User: The target is a cupin from Hyphomicrobiales: MSAAFDVLHLTENATGESHFSQFDLPLKETRFAPPALPFLVSPVMPTKGYVAIRIPVGWVGELHQSPHRQILFCMAGALKVTASDGEVRLVEAGSVWQMEDVQGKGHWSEVPSQVPFDAVILLLDGEA

The starting minibinder is: SDEPKDEFRELIKRLNKYDGSPRGKAVRKEFKKLMQALLKSKDEAEMKELVAQAREKLEELEQ

In silico complex, binder last:
């Protein structure tokens, strides 16, 4: 199983508390690059761009909303994320994390790893 | 260690069932301040005291 296709999802409930769930990207056998043989491909996800981030060792964040609907791919290090409802997850290399807590109470983050948290974030269109 | 932080997160989960009340909302505001202080603390004794304060507030609410 590839962790890159299991997606950690952070959303908001009706009272604005953030909450973790998980979904899989659907993959279908597709002739994506003819004449190459088919392989498994997800639907195309439009993006507004991407940024690379590095969060330093020992960093502890303030409670904050995600600034946009976005999907994060962790390249190195780890980020321990606490949703406002108290659930916690570890985002580490190979993790894929979609954030949609853009209007409510947000989440806390801290870097527990002995190396910086390196990630690429793709900015998604639309509101959560 | 992560023990005080994990305990605080469990207290937040217990608090969640009171989300529909004004007293529950007031305690949650206090929890926000305590959790922020806990995450920034590097002193284990201070961390344990912050958890104890949160537990006290929650227990008062649960009565």
């Amino acid at each position: 199983m590839s962790a890159a296709f299991d997606v950690l999802h952070l959303t908001e409930n009706a009272t604005g508390e953030s909450h973790f769930s998980q979904f899989d990207l659907p993959l279908k056998e597709t002739r994506f690059a003819p004449p190459a043989l088919p392989f498994l491909v997800s639907p195309v996800m439009p993006t507004k761009g991407y940024v690379a981030i590095r969060i330093p060792v020992g960093w502890v964040g303030e409670l904050h909303q995600s600034p946009h609907r976005q999907i994060l791919f962790c390249m190195a290090g780890a980020l321990k994320v606490t949703a406002s409802d108290g659930e916690v997850r570890l985002v580490e290399a190979g993790s894929v994390w979609q954030m949609e807590d853009v209007q409510g109470k947000g989440h806390w983050s801290e870097v527990p790893s002995q190396v910086p948290f390196d990630a690429v974030i793709l900015l998604l269109d639309g509101e959560a | 260690s992560d023990e005080p932080k994990d305990e605080f997160r469990e207290l937040i989960k217990r608090l969640n069932k009171y989300d529909g009340s004004p007293r529950g909302k007031a305690v949650r505001k206090e929890f926000k301040k305590l959790m922020q202080a806990l995450l920034k603390s590097k002193d284990e004794a201070e961390m344990k005291e912050l958890v104890a304060q949160a537990r006290e507030k929650l227990e008062e609410l649960e009565q």

How does it sit on the target?

Reply: It has three helices, but the predictions give it no reliable position on the cupin. All structures and binding effects here are computed estimates that only experiments could confirm. Each step is compared with the baseline, the best design so far.

User: Does the binder gain affinity with asparagine in place of Asp19, lysine in place of Arg28 and asparagine in place of Gln36?

Reply: No, predicted affinity is about unchanged. Removing a negative charge from helix 1 and trimming two side chains in helix 2 leaves the binder's position uncertain. The start remains the baseline.

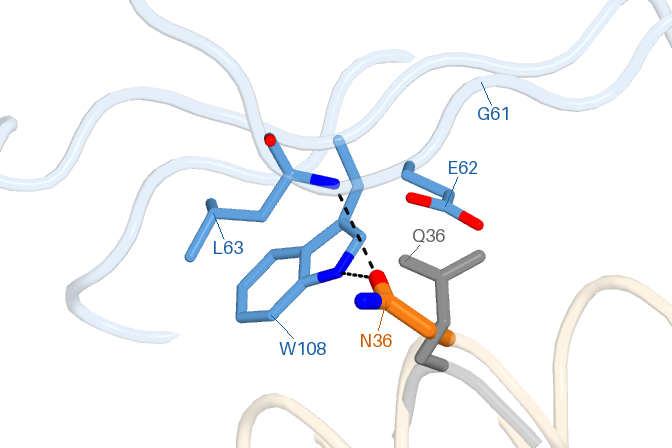
Asparagine in place of Gln36 near target Glu62, Leu63 and Trp108, with the old side chain gray, the new orange and target residues blue. The close-ups each come from a single predicted structure, whose polar contacts are dashed; some don't hold up in repeat predictions, and the text doesn't count them.

User: Do valine in place of Arg28 and isoleucine in place of Met35 make a better binder?

Reply: No, a worse one in the predictions. Both put β-branched residues in helix 2, which may weaken it, but neither design docks reliably enough to compare contacts.

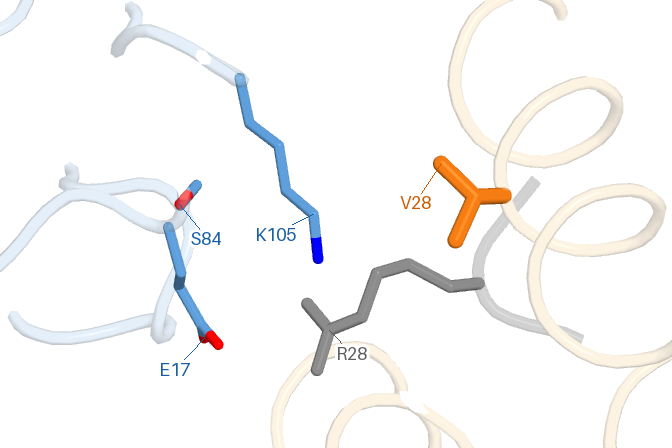
Valine in place of Arg28, with target Glu17, Ser84 and Lys105.

User: My colleague expects poorer binding with lysine in place of Arg28, glutamate in place of Lys32 and methionine in place of Lys57. Do you agree?

Reply: No, predicted binding is far stronger, and this becomes the baseline. A defined interface appears. Lys28 forms a salt bridge with target Glu17 and a hydrogen bond to the target backbone at Ser84. Glu32 rests against target Leu63 and Trp108 and pairs with target Lys105, which the old lysine would plausibly repel. Met57, in helix 3, makes no lasting contact. The charge reversal is an attractive explanation, but it is not isolated.

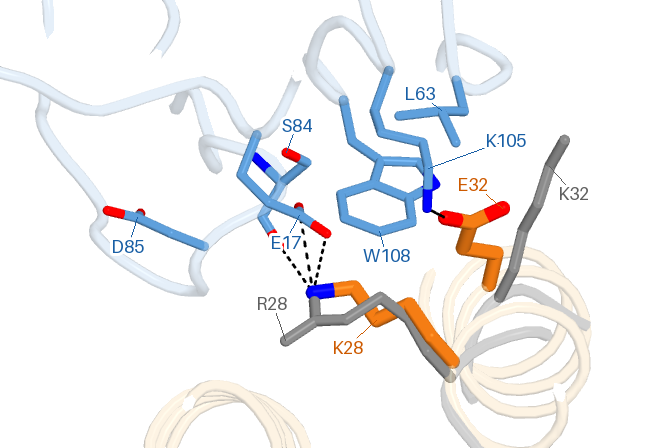
Glutamate in place of Lys32 and lysine in place of Arg28, with target Glu17, Leu63, Lys105 and Trp108.

User: With serine in place of Lys28 and tryptophan in place of Glu32, would the complex be more or less stable?

Reply: Much less stable, as modelled, with no clear docking position. Neither new side chain is charged, so losing the salt bridges to target Glu17 and Lys105 is a likely cause.

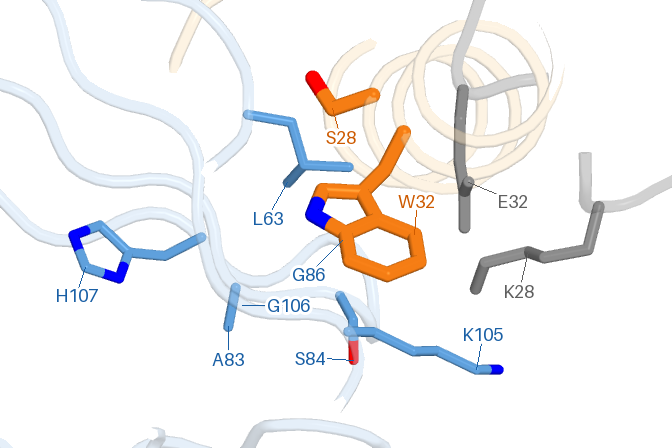
Tryptophan in place of Glu32 and serine in place of Lys28, with target Leu63, Ser84 and Lys105.

User: Is affinity gained with alanine in place of Asp19 and glutamine in place of Glu32?

Reply: No, predicted affinity falls sharply. Alanine removes a negative charge close to the similarly charged target Glu17, but makes no steady contact itself. Gln32 still packs against target Leu63 and Trp108, yet loses the salt bridge to Lys105, and binder Gln36 loses its hydrogen bond to Trp108. This suggests that shape alone is insufficient at position 32.

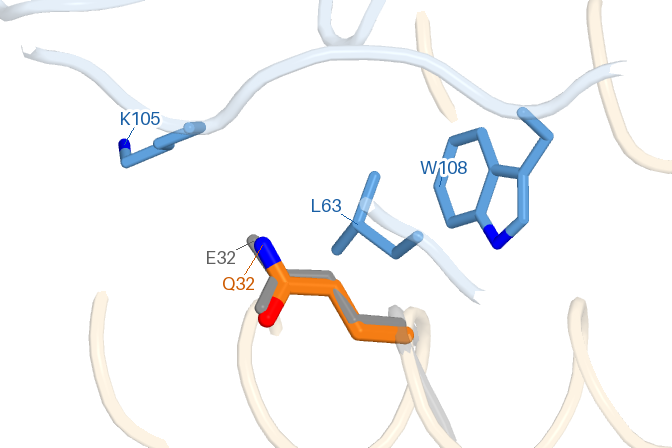
Glutamine in place of Glu32, with target Leu63, Lys105 and Trp108.

User: Does arginine in place of each of Lys13, Lys28 and Lys40 improve the binder?

Reply: No, it is predicted to be far worse. Arg13, in helix 1, still touches target Gly86 and adds a hydrogen bond to its backbone. In helix 2, Arg28 keeps the links to target Glu17 and Ser84, and Arg40 keeps the salt bridge to target Glu62. The contacts do not explain the drop.

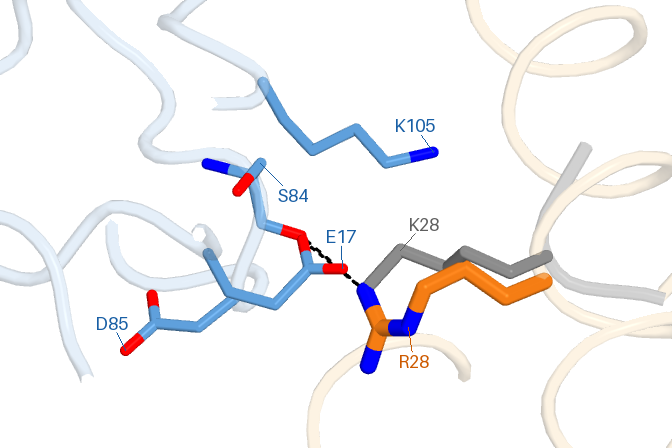
Arginine in place of Lys28, with target Glu17, Ser84, Asp85 and Lys105.

User: Is my colleague right to expect weaker binding with arginine in place of Lys13, glycine in place of Asn16 and histidine in place of Lys40?

Reply: Yes, computed binding is much weaker, and the docking becomes uncertain. In the baseline, Asn16 lies against target Asp85 and hydrogen-bonds to its backbone. Glycine offers no side chain for this and may loosen helix 1, while mostly neutral histidine is a poor partner for target Glu62. The replacements' shares cannot be separated here.

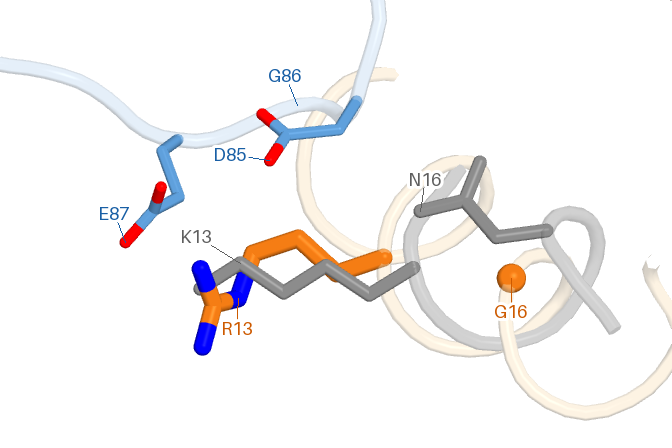
Arginine in place of Lys13 and glycine in place of Asn16, with target Asp85, Gly86 and Glu87.

User: What happens to the complex's stability with isoleucine in place of Asn16, proline in place of Asp19 and leucine in place of Glu32?

Reply: It is predicted to fall steeply, leaving no dependable arrangement. The hydrocarbon side chains cannot reproduce the hydrogen bond to target Asp85 or the salt bridge to target Lys105, and proline may distort helix 1.

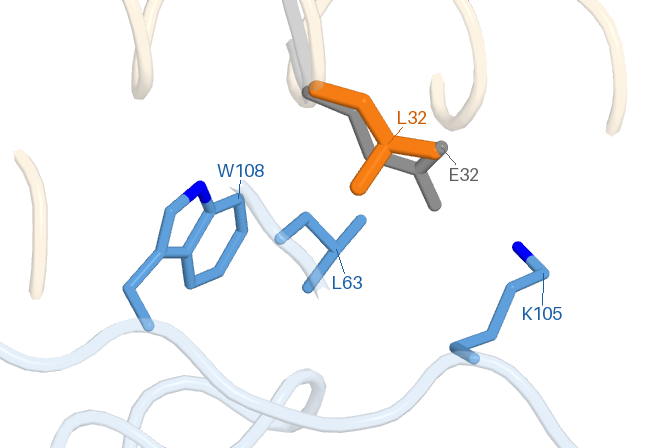
Leucine in place of Glu32, overlaid on the baseline's pose, with target Leu63, Lys105 and Trp108.

User: Does asparagine in place of both Asp19 and Gln36 raise affinity?

Reply: Yes, predicted affinity improves, giving a new baseline. Asn19 hydrogen-bonds to target Glu17, probably relieving a repulsion. The shorter Asn36 gives up a hydrogen bond to the backbone of target Gly61, but keeps those to Leu63 and Trp108 and still packs against Glu62. Binder Ile12 now reaches target Trp108, and binder Lys13 pairs with target Glu87. Both replacements were in the first step without benefit, so their value seems to depend on the rest of the interface.

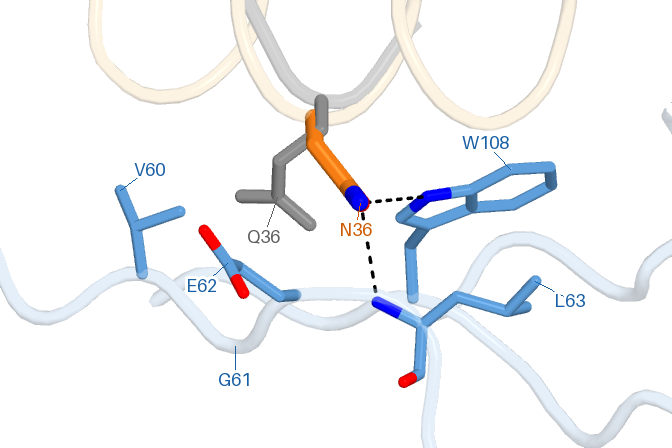
Asparagine in place of Gln36, with target Gly61, Glu62, Leu63 and Trp108.

User: Is the binder better with alanine in place of both Arg9 and Ile12, and lysine in place of Leu39?

Reply: No, it is far worse in the predictions and has no settled position. Arg9, in helix 1, lies across target Thr82 and Val88, hydrogen-bonds to Thr82 and pairs with Glu110, all on strands. Ile12 covers target Asp85, Gly86 and Trp108, while Leu39, in helix 2, touches target Val60 and Trp108. The alanines probably leave gaps, and lysine brings charge to a hydrophobic patch.

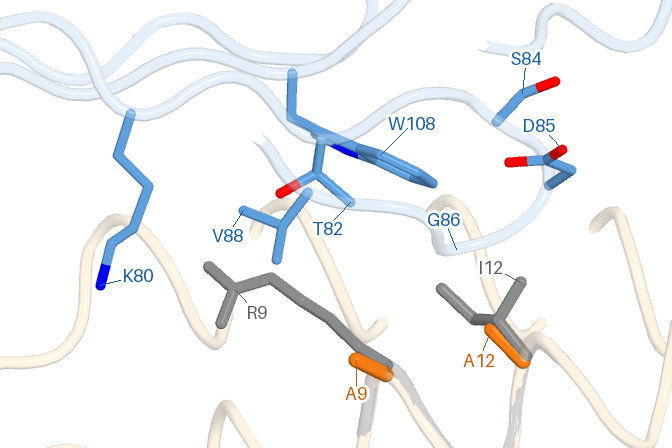
Alanine in place of Arg9 and Ile12, overlaid on the baseline's pose, with target Thr82, Gly86, Val88 and Trp108.

User: My colleague thinks glutamate in place of Asp2, phenylalanine in place of Leu39 and glycine in place of Lys40 weaken binding. Your opinion?

Reply: The predictions agree: binding is far weaker, and the fit is no longer well defined. Glutamate preserves the charge that Asp2, at the start of helix 1, offers target Lys80. However, phenylalanine may crowd target Val60 and Trp108, and glycine cannot pair with target Glu62.

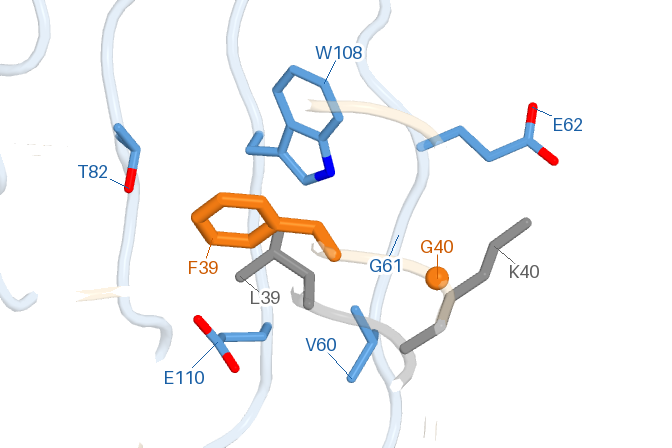
Phenylalanine in place of Leu39 and glycine in place of Lys40, with target Val60, Glu62 and Trp108.

User: Would glutamate in place of Asp2 and arginine in place of Lys48 make the complex more or less stable?

Reply: Much less stable, by prediction. Glu2 still pairs with target Lys80 but also approaches the negative target Glu110. Position 48, in helix 3, has no steady contact either way. Helix 1 seems to shift: binder Lys5 and Arg9 meet target Trp108 and binder Asp6 pairs with Lys80, while Ile12 leaves Trp108, Lys13 loses its salt bridge to Glu87 and Asn16 stops packing against Asp85. That exchange may be the cost.

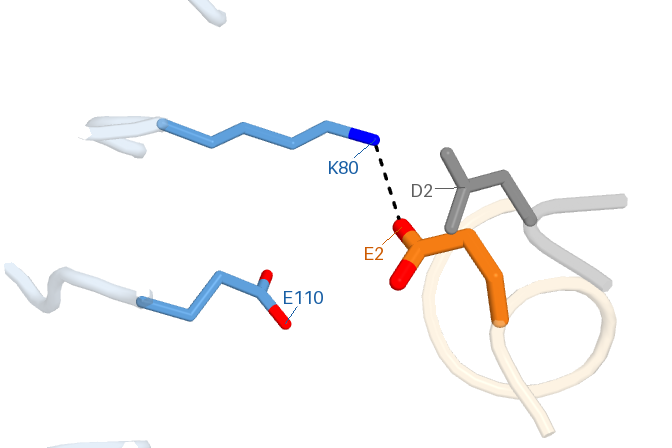
Glutamate in place of Asp2, with target Lys80 and Glu110.

User: Is there an affinity gain from leucine in place of Pro4, arginine in place of Leu34 and lysine in place of Ala37?

Reply: Yes, predicted affinity improves, and this is the new baseline. None of these positions steadily touches the target, before or after. Binder Glu32 gains packing against target Lys105, and binder Lys40 against target Val60. Meanwhile binder Asp2 loses its salt bridge to Lys80, Lys28 leaves Lys105 and Leu39 leaves Val60. The contacts give no clear explanation, though leucine in helix 1 and a more polar helix 2 surface might favor the fold.

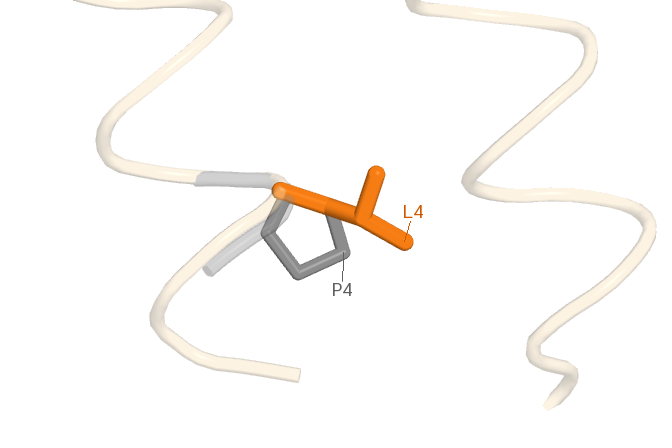
Leucine in place of Pro4, with no target residue near enough to draw.

User: Do glutamate in place of Arg14, aspartate in place of Asn16 and arginine in place of Asn36 make a better binder?

Reply: No, a much worse one as modelled, without a trustworthy pose. Arg14 has no lasting target contact to lose. Asp16 would put negative charge beside target Asp85, and arginine may be too long for Asn36's place among target Glu62, Leu63 and Trp108.

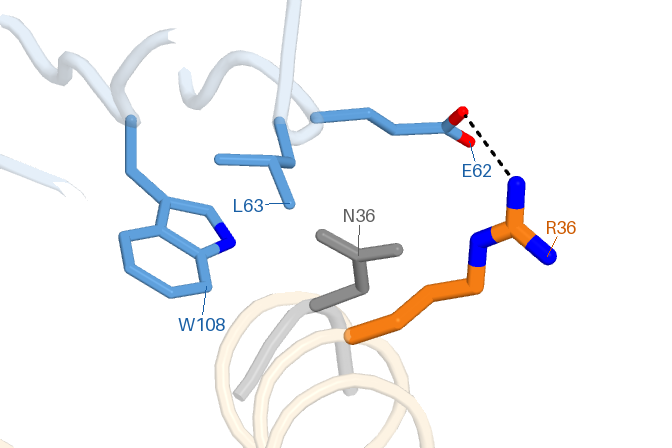
Arginine in place of Asn36, with target Glu62, Leu63 and Trp108.

User: Does binding suffer, as my colleague believes, with arginine in place of Lys13 and histidine in place of Lys40?

Reply: No, predicted binding is comparable, and the baseline stays. The salt bridges to target Glu87 and Glu62 disappear, but Arg13 and His40 hydrogen-bond to the backbones of target Gly86 and Val60, respectively, which may compensate. This points toward Gly16 as the problem when it accompanied this pair, although that step had a different baseline.

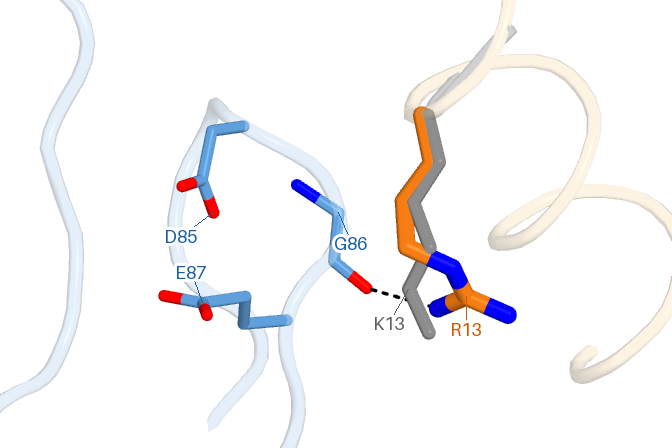
Arginine in place of Lys13, with target Asp85, Gly86 and Glu87.

User: How would tyrosine in place of Arg9 and proline in place of Met35 affect the complex's stability?

Reply: Computed stability drops greatly, and the binder's placement becomes unclear. Tyrosine cannot form Arg9's salt bridge with target Glu110. Met35 rests against target Trp108, and proline would probably sacrifice that contact and kink helix 2.

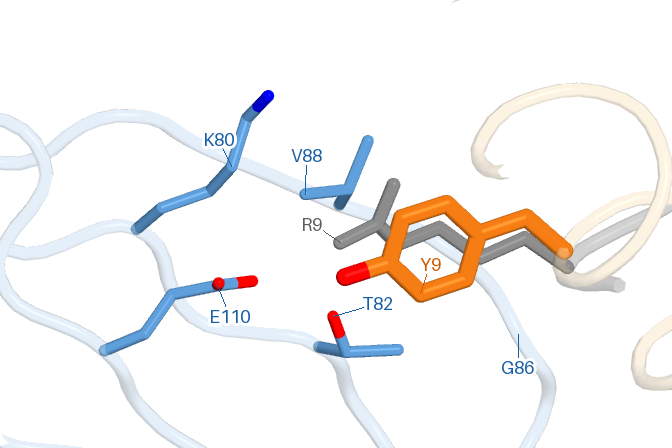
Tyrosine in place of Arg9, overlaid on the baseline's pose, with target Thr82, Val88 and Glu110.

User: Does affinity rise with lysine in place of Arg9, valine in place of Ile12 and arginine in place of Glu32?

Reply: No, predicted affinity is far lower, with no convincing docking. Lysine keeps the charge but lacks arginine's broad hydrogen-bonding tip, and valine offers target Trp108 less surface. Arg32 would face the likewise positive target Lys105, so the two conservative replacements need not be responsible.

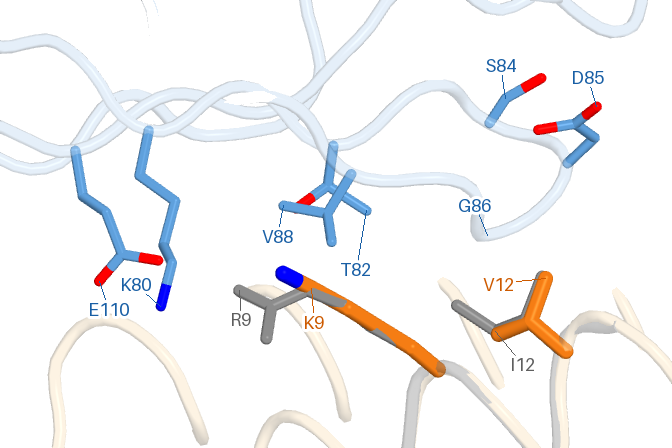
Lysine in place of Arg9 and valine in place of Ile12, overlaid on the baseline's pose, with target Thr82, Gly86 and Glu110.

User: Is it a better binder with alanine in place of Lys5 and asparagine in place of Arg9?

Reply: No, it is predicted to be far worse and cannot be placed reliably. Both original residues reach from helix 1 to form salt bridges with target Glu110. The shorter, neutral replacements leave it without either partner, which plausibly unseats the helix.

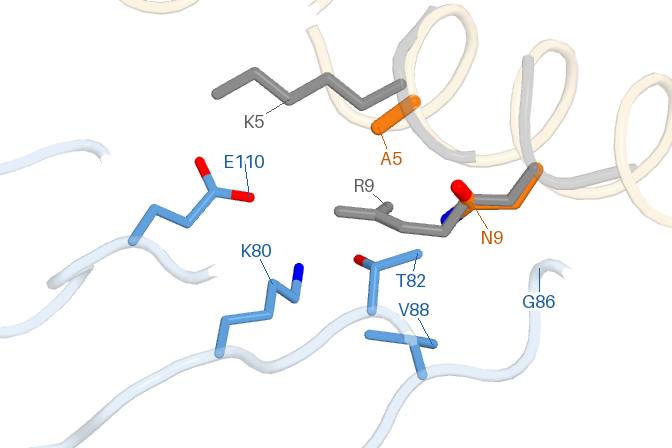
Asparagine in place of Arg9 and alanine in place of Lys5, overlaid on the baseline's pose, with target Thr82, Val88 and Glu110.

User: My colleague expects poorer binding with histidine in place of Lys28, glutamine in place of Glu32 and glutamate in place of Met35. Is that so?

Reply: Yes, modelled binding is far poorer, and no firm pose remains. Helix 2 gives up the charges that pair with target Glu17 and Lys105, and exchanges a hydrophobic contact with target Trp108 for an acidic group. All three could contribute.

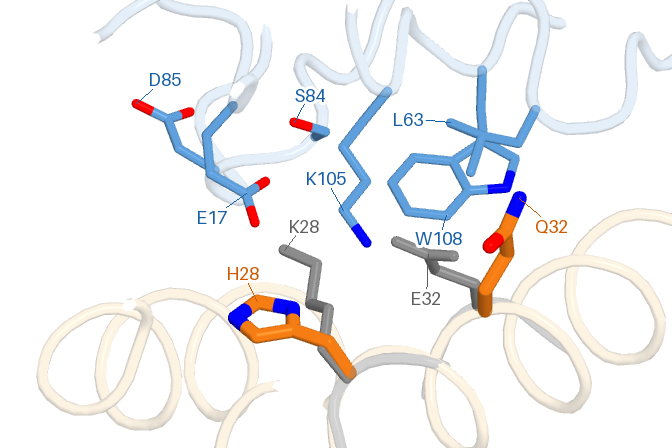
Glutamine in place of Glu32 and histidine in place of Lys28, overlaid on the baseline's pose, with target Glu17, Ser84 and Lys105.

User: Which design is best overall?

Reply: The baseline carrying Leu4, Asn19, Lys28, Glu32, Arg34, Asn36, Lys37 and Met57. It has a well-defined modelled interface and is predicted to bind far better than the start.

Its sequence is: SDELKDEFRELIKRLNKYNGSPRGKAVKKEFEKRMNKLLKSKDEAEMKELVAQAREMLEELEQ

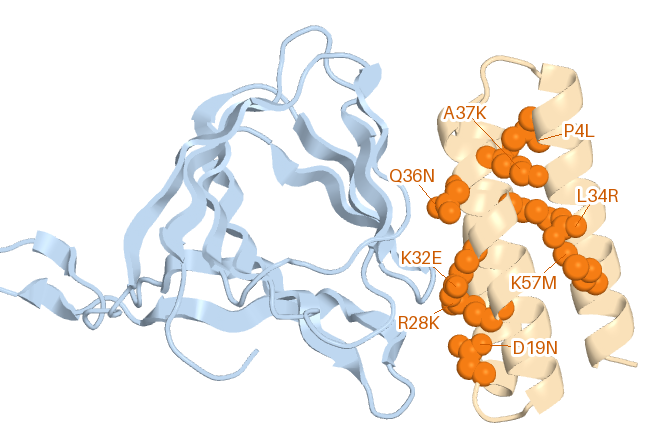
The whole final complex, with the target pale blue, the binder pale orange and side chains that differ from the start as orange spheres.

User: What does this target want from a binder?

Reply: The predictions favor two helices that bring hydrophobic Ile12, Met35 and Leu39 against target Trp108, surrounded by matched charges. Lys5 and Arg9 pair with target Glu110, Lys28 with target Glu17, and Glu32 with target Lys105. Lys13 and Lys40 pair with target Glu87 and Glu62, though arginine and histidine together are tolerated there.

Small neutral amides suit the hydrogen-bonding sites: Asn16 at the backbone of target Asp85, Asn19 at target Glu17, and Asn36 at target Leu63 and Trp108.

The predictions disfavor giving up Arg9, Lys28 or Glu32, placing acids beside the target's acids, putting charge into the hydrophobic contacts, and adding glycine or proline to the contacting helices. Since the replacements always come in groups, these preferences for individual positions remain inferences.